Nanobody variants against a Prevotella anti-sigma factor antagonist

A phenylalanine on a short helical stretch is the landmark of this site on the anti-sigma factor antagonist from Prevotella sp. Leucines surround it, and a neighbouring helix presents an arginine, a tyrosine and a lysine. All structures here were predicted, and every effect came from comparing modelled interfaces, not from measurement.

Target sequence: MFKITLSEQTEKLVFILVGDLDNAASPEAARGFEPVFERTDCNVLIDCTELNYISSSGLRILLNLYKHTHANHHWVTLKGMSNEVREVLVLGGFLQLFLTED

Starting nanobody sequence: QVQLVESGGGLVQAGGSLRLSCAASGSISGLFSMGWYRQAPGKQRELVAAIFSGGITEYADSVKGRFTISRDNAKNTVYLQMNSLKPGDTAVYYCNLELIVGRRVYEYWGQGTQVTVSS

Here is the predicted structure of the unmutated complex.
Amino acid sequence: MFKITLSEQTEKLVFILVGDLDNAASPEAARGFEPVFERTDCNVLIDCTELNYISSSGLRILLNLYKHTHANHHWVTLKGMSNEVREVLVLGGFLQLFLTED
Amino acid sequence: QVQLVESGGGLVQAGGSLRLSCAASGSISGLFSMGWYRQAPGKQRELVAAIFSGGITEYADSVKGRFTISRDNAKNTVYLQMNSLKPGDTAVYYCNLELIVGRRVYEYWGQGTQVTVSS
């Protein structure tokens, strides 16, 4: 089961991810992140504290978020990643693209 | 500057196999994602398979178990082994490379190779 919630959209966009961002959930996640691509003026925070799993398709989604925000001189912060999720990003080679928070 | 050269497409009967290859000409080092997208007439381009520089692979659900992506690091080449082909796999297949240098992402595409699966 996967859920994405846009919890703030004024000065920055804040998303809360819950559950497993697997291949089956990826279309829902991509739709949930659409507000990011409609703007060029904000940073993005992704709250991963309740994110249990991320697949390679989830990594693709995060890469696309990075590409958009970086082209517009903004950044993506990943908050509260579990060790398992963090390791997947390290192995995929993408962790260096993001700011991180506990 | 990187150029991508695809090969291996063609016409095959349903149930058959094809092996696509994509060779990158030029220098590749560091972090990258390399793989294949496909586009059938009247449809949007969709991811088929990709491999990241660290070895993690990604597959579309429609091809899982039938297609296998692999990489030859010495030749800067990726391969897509396509088994149990179905008419629905008919499309132009494009090689894609996303190369990360510092904090910049560079994107390269091949010219496309036609795969046609007859029933």

Numbering runs sequentially along each chain, not by an antibody scheme. Every swap was in the nanobody, and the starting design served as the initial running best.

L31F changed a CDR1 leucine that had no steady contact with the target. According to the prediction, it made the binder no better or worse at holding on. The new ring only grazed the target's Gly92, and the pose shifted, trading two salt bridges for packing elsewhere. Leu31 stayed.

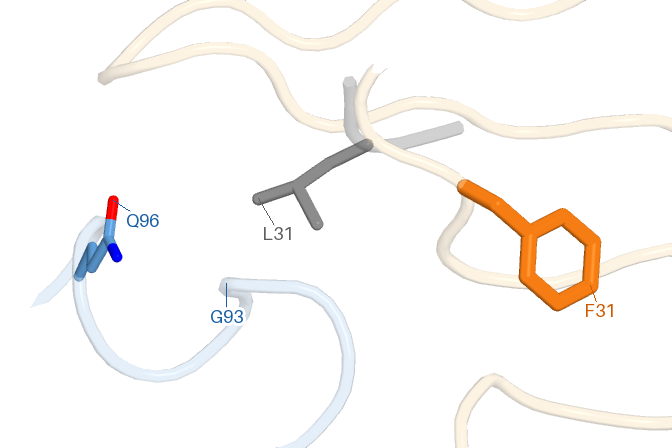
L31F near target Gly93 and Gln96, with the old side chain gray, the new one orange and target residues blue. Each close-up shows one of several predicted models, with close polar atoms joined by dashes; the discussion ignores those that don't recur across predictions.

V105D replaced a CDR3 valine that lay against the target's Tyr66. Binding was expected to decrease relative to the running best. No reliable pose emerged, but a carboxylate is plausibly a poor substitute for methyl groups beside an aromatic ring.

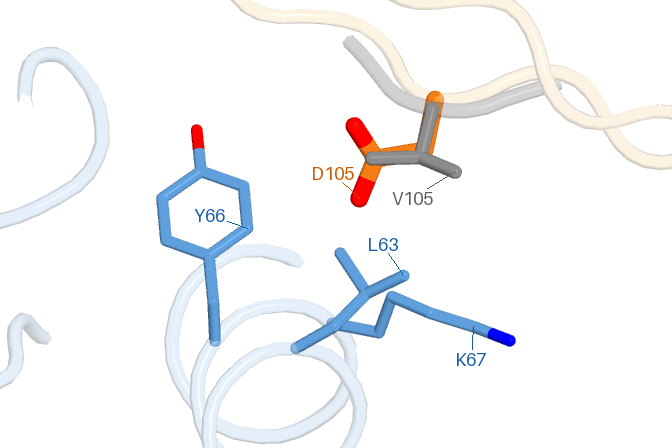
V105D laid onto the earlier pose, with target Leu63, Tyr66 and Lys67.

F32I/R103F altered two loops. Phe32 in CDR1 had no lasting contact, while Arg103 in CDR3 hydrogen-bonded through its backbone to the target's Tyr66 and His70 and also bonded to the backbone of Gln96. The variant was predicted to be a better binder and became the running best. Ile32 settled against target Leu63 and Phe94, and Phe103 kept the backbone bonds while leaning on His70. In CDR2, Phe52 gained packing and Gly54 formed a backbone hydrogen bond with target Leu91. Fuller hydrophobic contact probably helped, though this variant could not separate the two swaps.

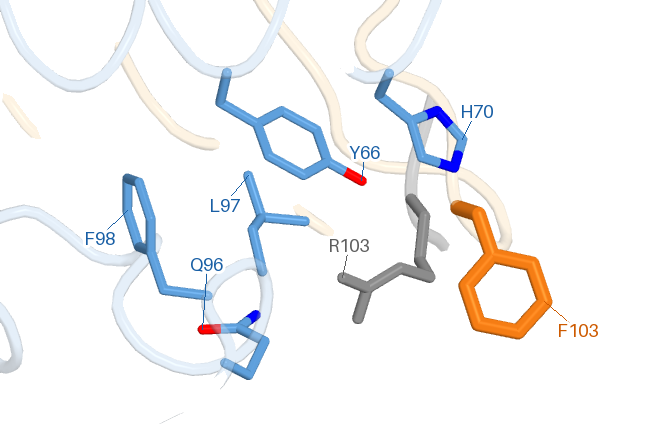
R103F with target Tyr66, His70, Gln96 and Leu97.

F52P removed the CDR2 ring resting on the target's Leu59, Arg60, Gly92 and Phe94. Carrying it, the binder was probably far weaker, and the model could not place it with confidence. Proline cannot cover the same surface and may also have distorted the loop.

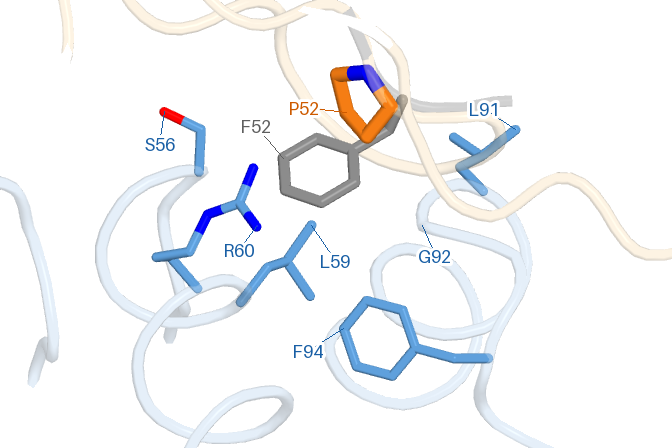
F52P laid onto the earlier pose, with target Leu59, Arg60, Gly92 and Phe94.

I100Y/E107D changed two CDR3 residues, an isoleucine touching the target's Phe94 and Leu97 and a glutamate paired with its Lys67. The pair left the modelled association essentially unaltered and was not kept. Tyr100 gave up Phe94 but reached Tyr66 and Gln96 as well as Leu97, and Asp107 preserved the salt bridge. The binder's Phe52 slipped off Leu59, so gains and losses may have balanced.

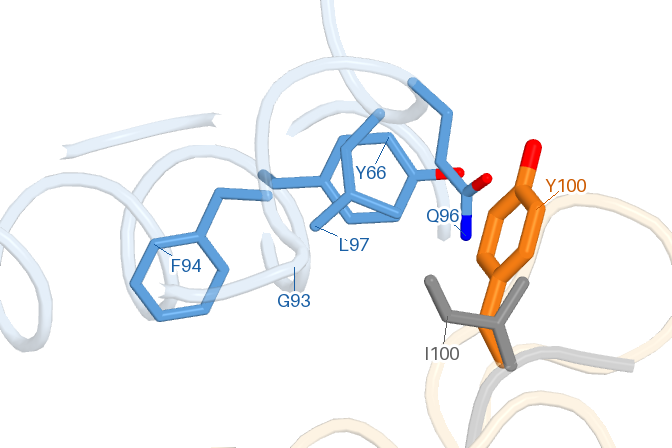
I100Y with target Tyr66, Phe94, Gln96 and Leu97.

E98V/F103I, also in CDR3, replaced the glutamate bridging the target's Arg60 and Lys67 and the ring lying on its His70. The prediction had this binder holding the target far less well, with no dependable pose. Losing an acid between two basic residues is a likely cause, but the swap at 103 may have contributed.

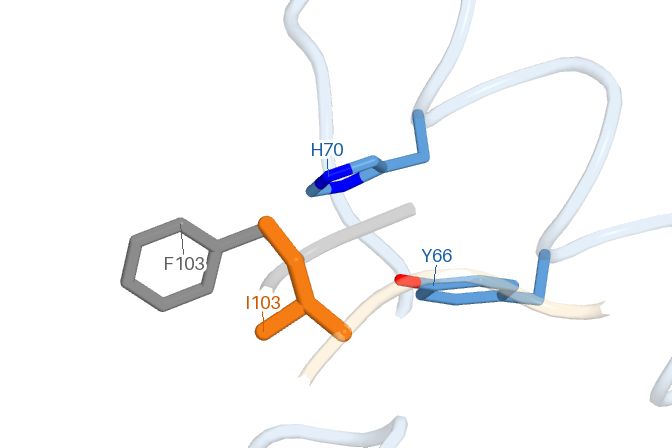
F103I with target Tyr66 and His70.

R104G removed a CDR3 side chain that only brushed the target's His70. Binding was expected to increase greatly, and this became the running best. Gly104 remained just as peripheral, while the binder's Ile100 picked up target Gln96. So small a change in contacts hardly explains the gain. Glycine may have eased the loop's turn, or shedding a positive charge near a basic helix may have helped.

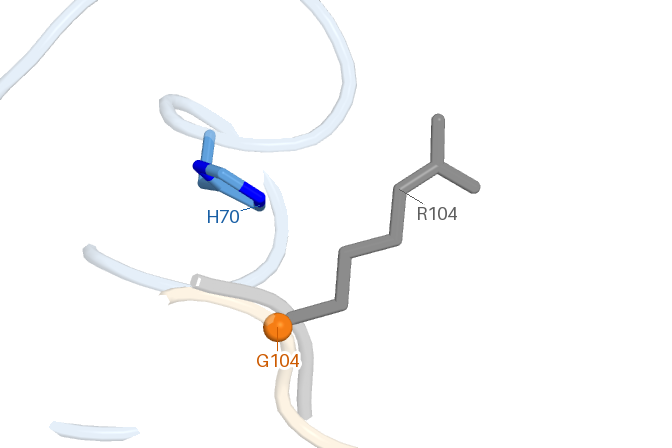
R104G beside target His70.

L99K changed a CDR3 leucine with no regular partner on the target. The variant was a better binder in the model and took over as the running best. Lys99 made no steady contact either, and the binder's Phe52 lost touch with target Arg60, so the contacts leave this result unexplained.

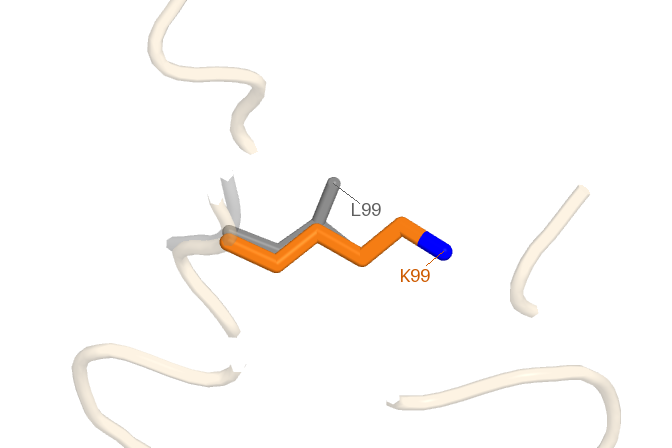
L99K, with no target residue close enough to be drawn.

E98W/I100Q replaced the glutamate paired with the target's Arg60 and Lys67, along with the isoleucine on its Phe94, Gln96 and Leu97. With these swaps the binder was predicted to be much weaker, and its placement was uncertain. Two salt bridges became impossible and a polar amide took over a largely greasy spot, and either could have been responsible.

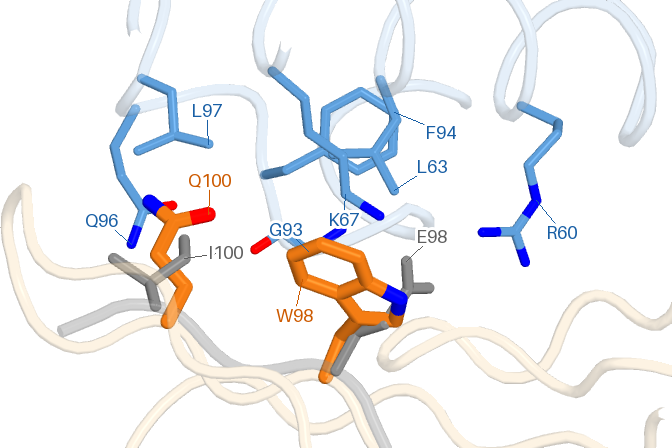
E98W/I100Q laid onto the earlier pose, with target Arg60, Lys67, Phe94 and Leu97.

V105E returned to the valine that by now touched both Tyr66 and Lys67 of the target. It sharply weakened the computed association. Glu105 lay against Lys67 without forming a salt bridge and lost Tyr66, while the binder's Ile100 came away from Phe94 and Gln96. Extra CDR2 contacts did not compensate. Despite the nearby lysine, the position seemed to need a nonpolar side chain.

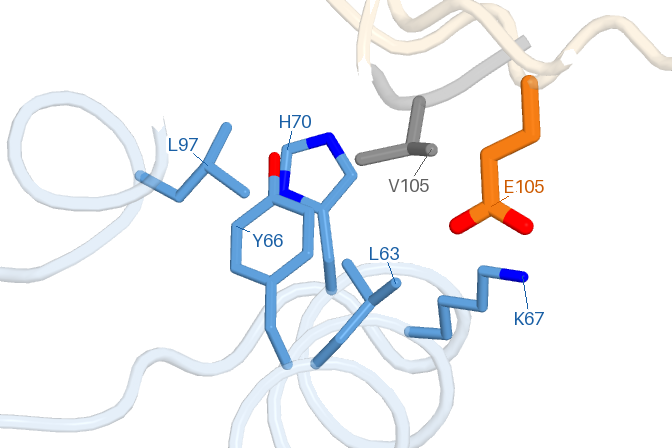
V105E with target Tyr66, Lys67 and His70.

V105T exchanged one methyl of that same valine, on target Tyr66 and Lys67, for a hydroxyl. According to the prediction, the binder's hold became far worse. Thr105 merely skimmed those residues, the binder's Ile100 left Phe94, and its Glu107 lost the bridge to Lys67. Since threonine nearly matches valine in shape, polarity is the likeliest fault common to all three swaps here.

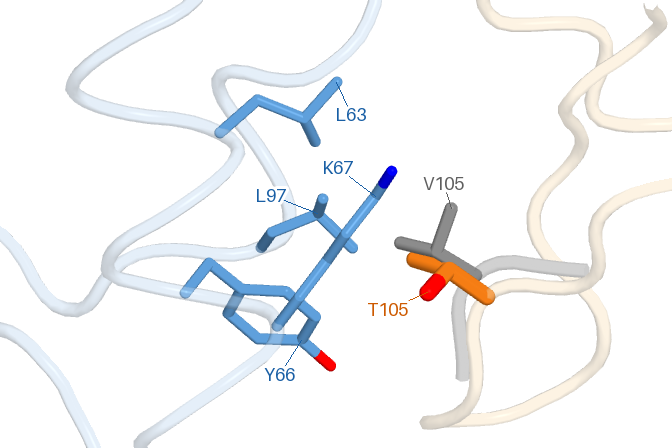
V105T with target Tyr66, Lys67 and Leu97.

S53L enlarged a CDR2 serine at the fringe of the target's Leu91, Gly92 and Gly93. Binding was expected to fall steeply. Leu53 did pack against Gly93, but the binder's Phe103 lost His70 across the site. Bulk against this glycine-rich turn may have nudged the whole nanobody out of position.

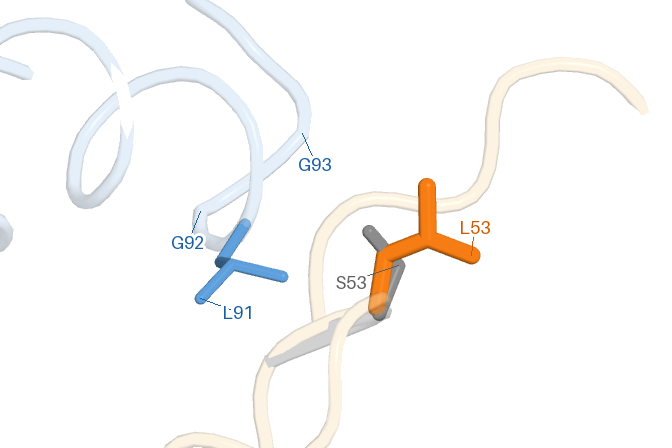
S53L with target Leu91, Gly92 and Gly93.

E58D shortened the CDR2 glutamate that touched the target's Ser56 and formed a salt bridge with its Arg60. The variant was predicted to be a far worse binder. Asp58 hydrogen-bonded to Ser56 but no longer met Arg60, which suggests that the charge was useful only with enough reach.

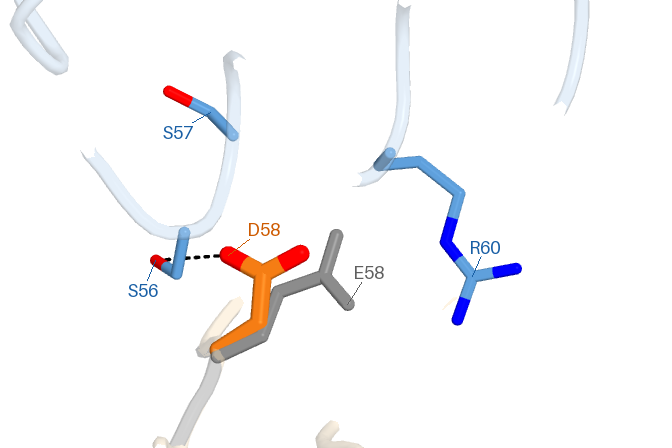
E58D with target Ser56, Ser57 and Arg60.

A50V added two methyls to a CDR2 alanine that sat just within reach of the target's Arg60. Carrying it, the binder was probably much weaker. Val50 found no steady partner, the binder's Ile56 left Leu59, and the bridges from its Glu98 to Arg60 and its Glu107 to Lys67 disappeared. The branched side chain may have crowded the neighbouring charge pairs.

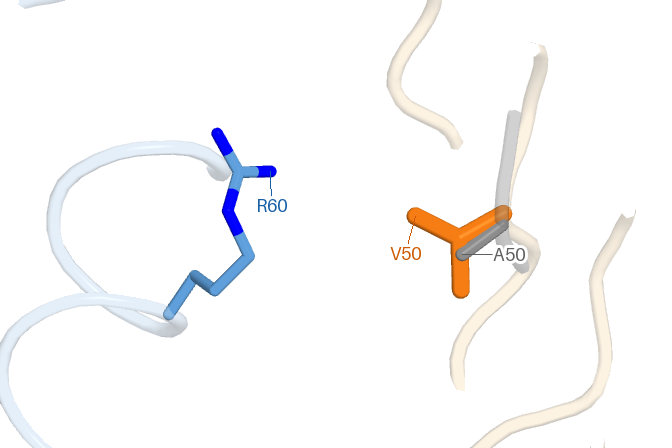
A50V beside target Arg60.

F103R restored the original arginine in place of a ring that lay on the target's His70 and Trp75, its backbone bonded to Tyr66. The modelled association was about unchanged, and Phe103 stayed. Arg103 bonded through its backbone to Tyr66 and His70 and reached the backbones of Gln96 and Leu97, apparently an even trade. This hints that F32I drove the earlier paired gain, although the loop had changed since.

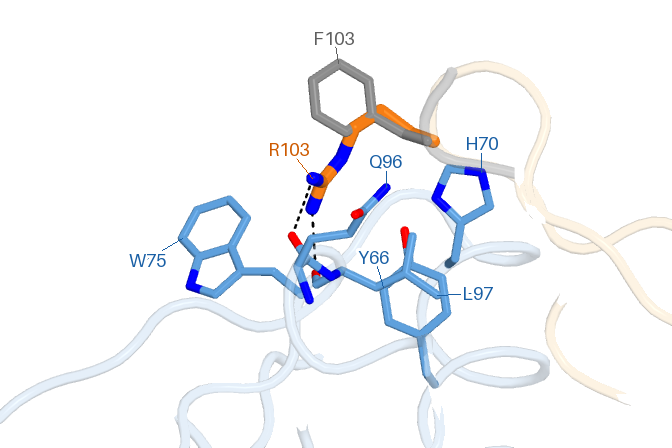
F103R with target Tyr66, His70, Trp75, Gln96 and Leu97.

S33Y put a large ring at a CDR1 position that had only marginal contact with the target's Arg60. The prediction made the binder worse at holding the target. Tyr33 hydrogen-bonded to Arg60 and packed on it and Leu63, but the binder's Glu98 lost Arg60, its Glu107 lost Lys67 and its Phe103 left His70. The tyrosine seems to have displaced more than it supplied.

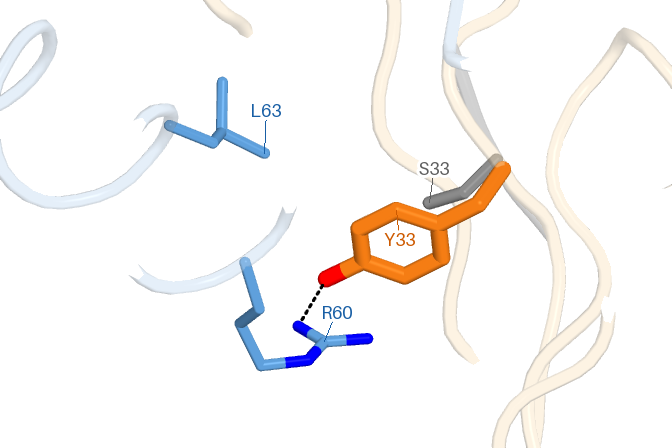
S33Y with target Arg60 and Leu63.

I32V/F52L trimmed the isoleucine on the target's Leu63 and Phe94 and the phenylalanine on its Leu59, Gly92 and Phe94. Binding was expected to drop far below that of the running best. Each smaller residue kept only Phe94, and the binder's Ile56 and Ile100 lost packing too. The hydrophobic patch was probably underfilled, though neither swap was tried alone.

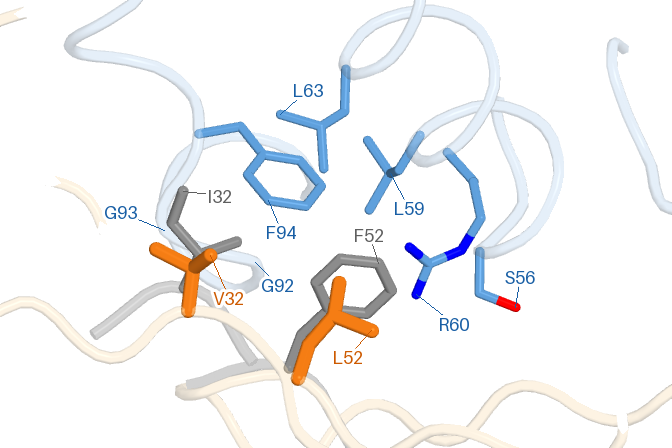
I32V/F52L with target Leu59, Leu63, Gly92 and Phe94.

The best design overall carried F32I/L99K/R103F/R104G. It had a confidently modelled interface and was predicted to bind far better than the start.

Final sequence: QVQLVESGGGLVQAGGSLRLSCAASGSISGLISMGWYRQAPGKQRELVAAIFSGGITEYADSVKGRFTISRDNAKNTVYLQMNSLKPGDTAVYYCNLEKIVGFGVYEYWGQGTQVTVSS

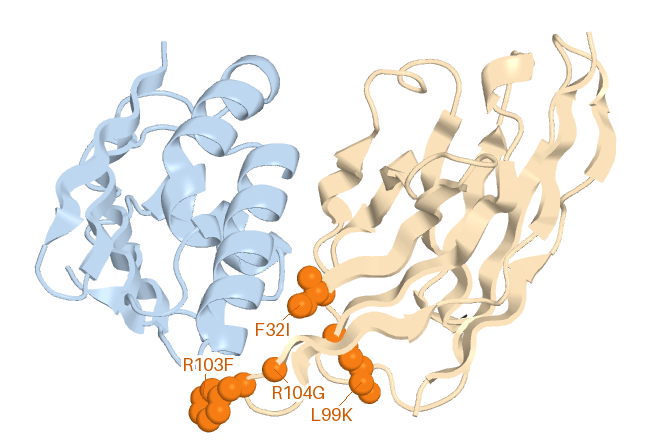
The final complex, with the target pale blue, the binder pale orange and side chains that differ from the start as orange spheres.

Against this target, the predictions favor a well-filled hydrophobic centre. The binder's Ile32, Phe52, Ile56 and Ile100 covered the target's Phe94 and nearby leucines, with tyrosine at 100 tolerated in one paired swap, while CDR2 backbone bonds secured target Ser56 and Leu91. They also favor acids facing the basic helix: a full-length glutamate at binder position 58 for Arg60, probably Glu98 between Arg60 and Lys67, and either acid at 107. Position 105 did best as a nonpolar valine against target Tyr66, whereas 103 accepted phenylalanine or arginine with its backbone bond intact. Glycine at 104 and lysine at 99 were favored for reasons the contacts did not reveal. The changes to avoid, by these predictions, are polar groups at 105, smaller side chains in the hydrophobic centre, and added bulk at 33, 50 or 53.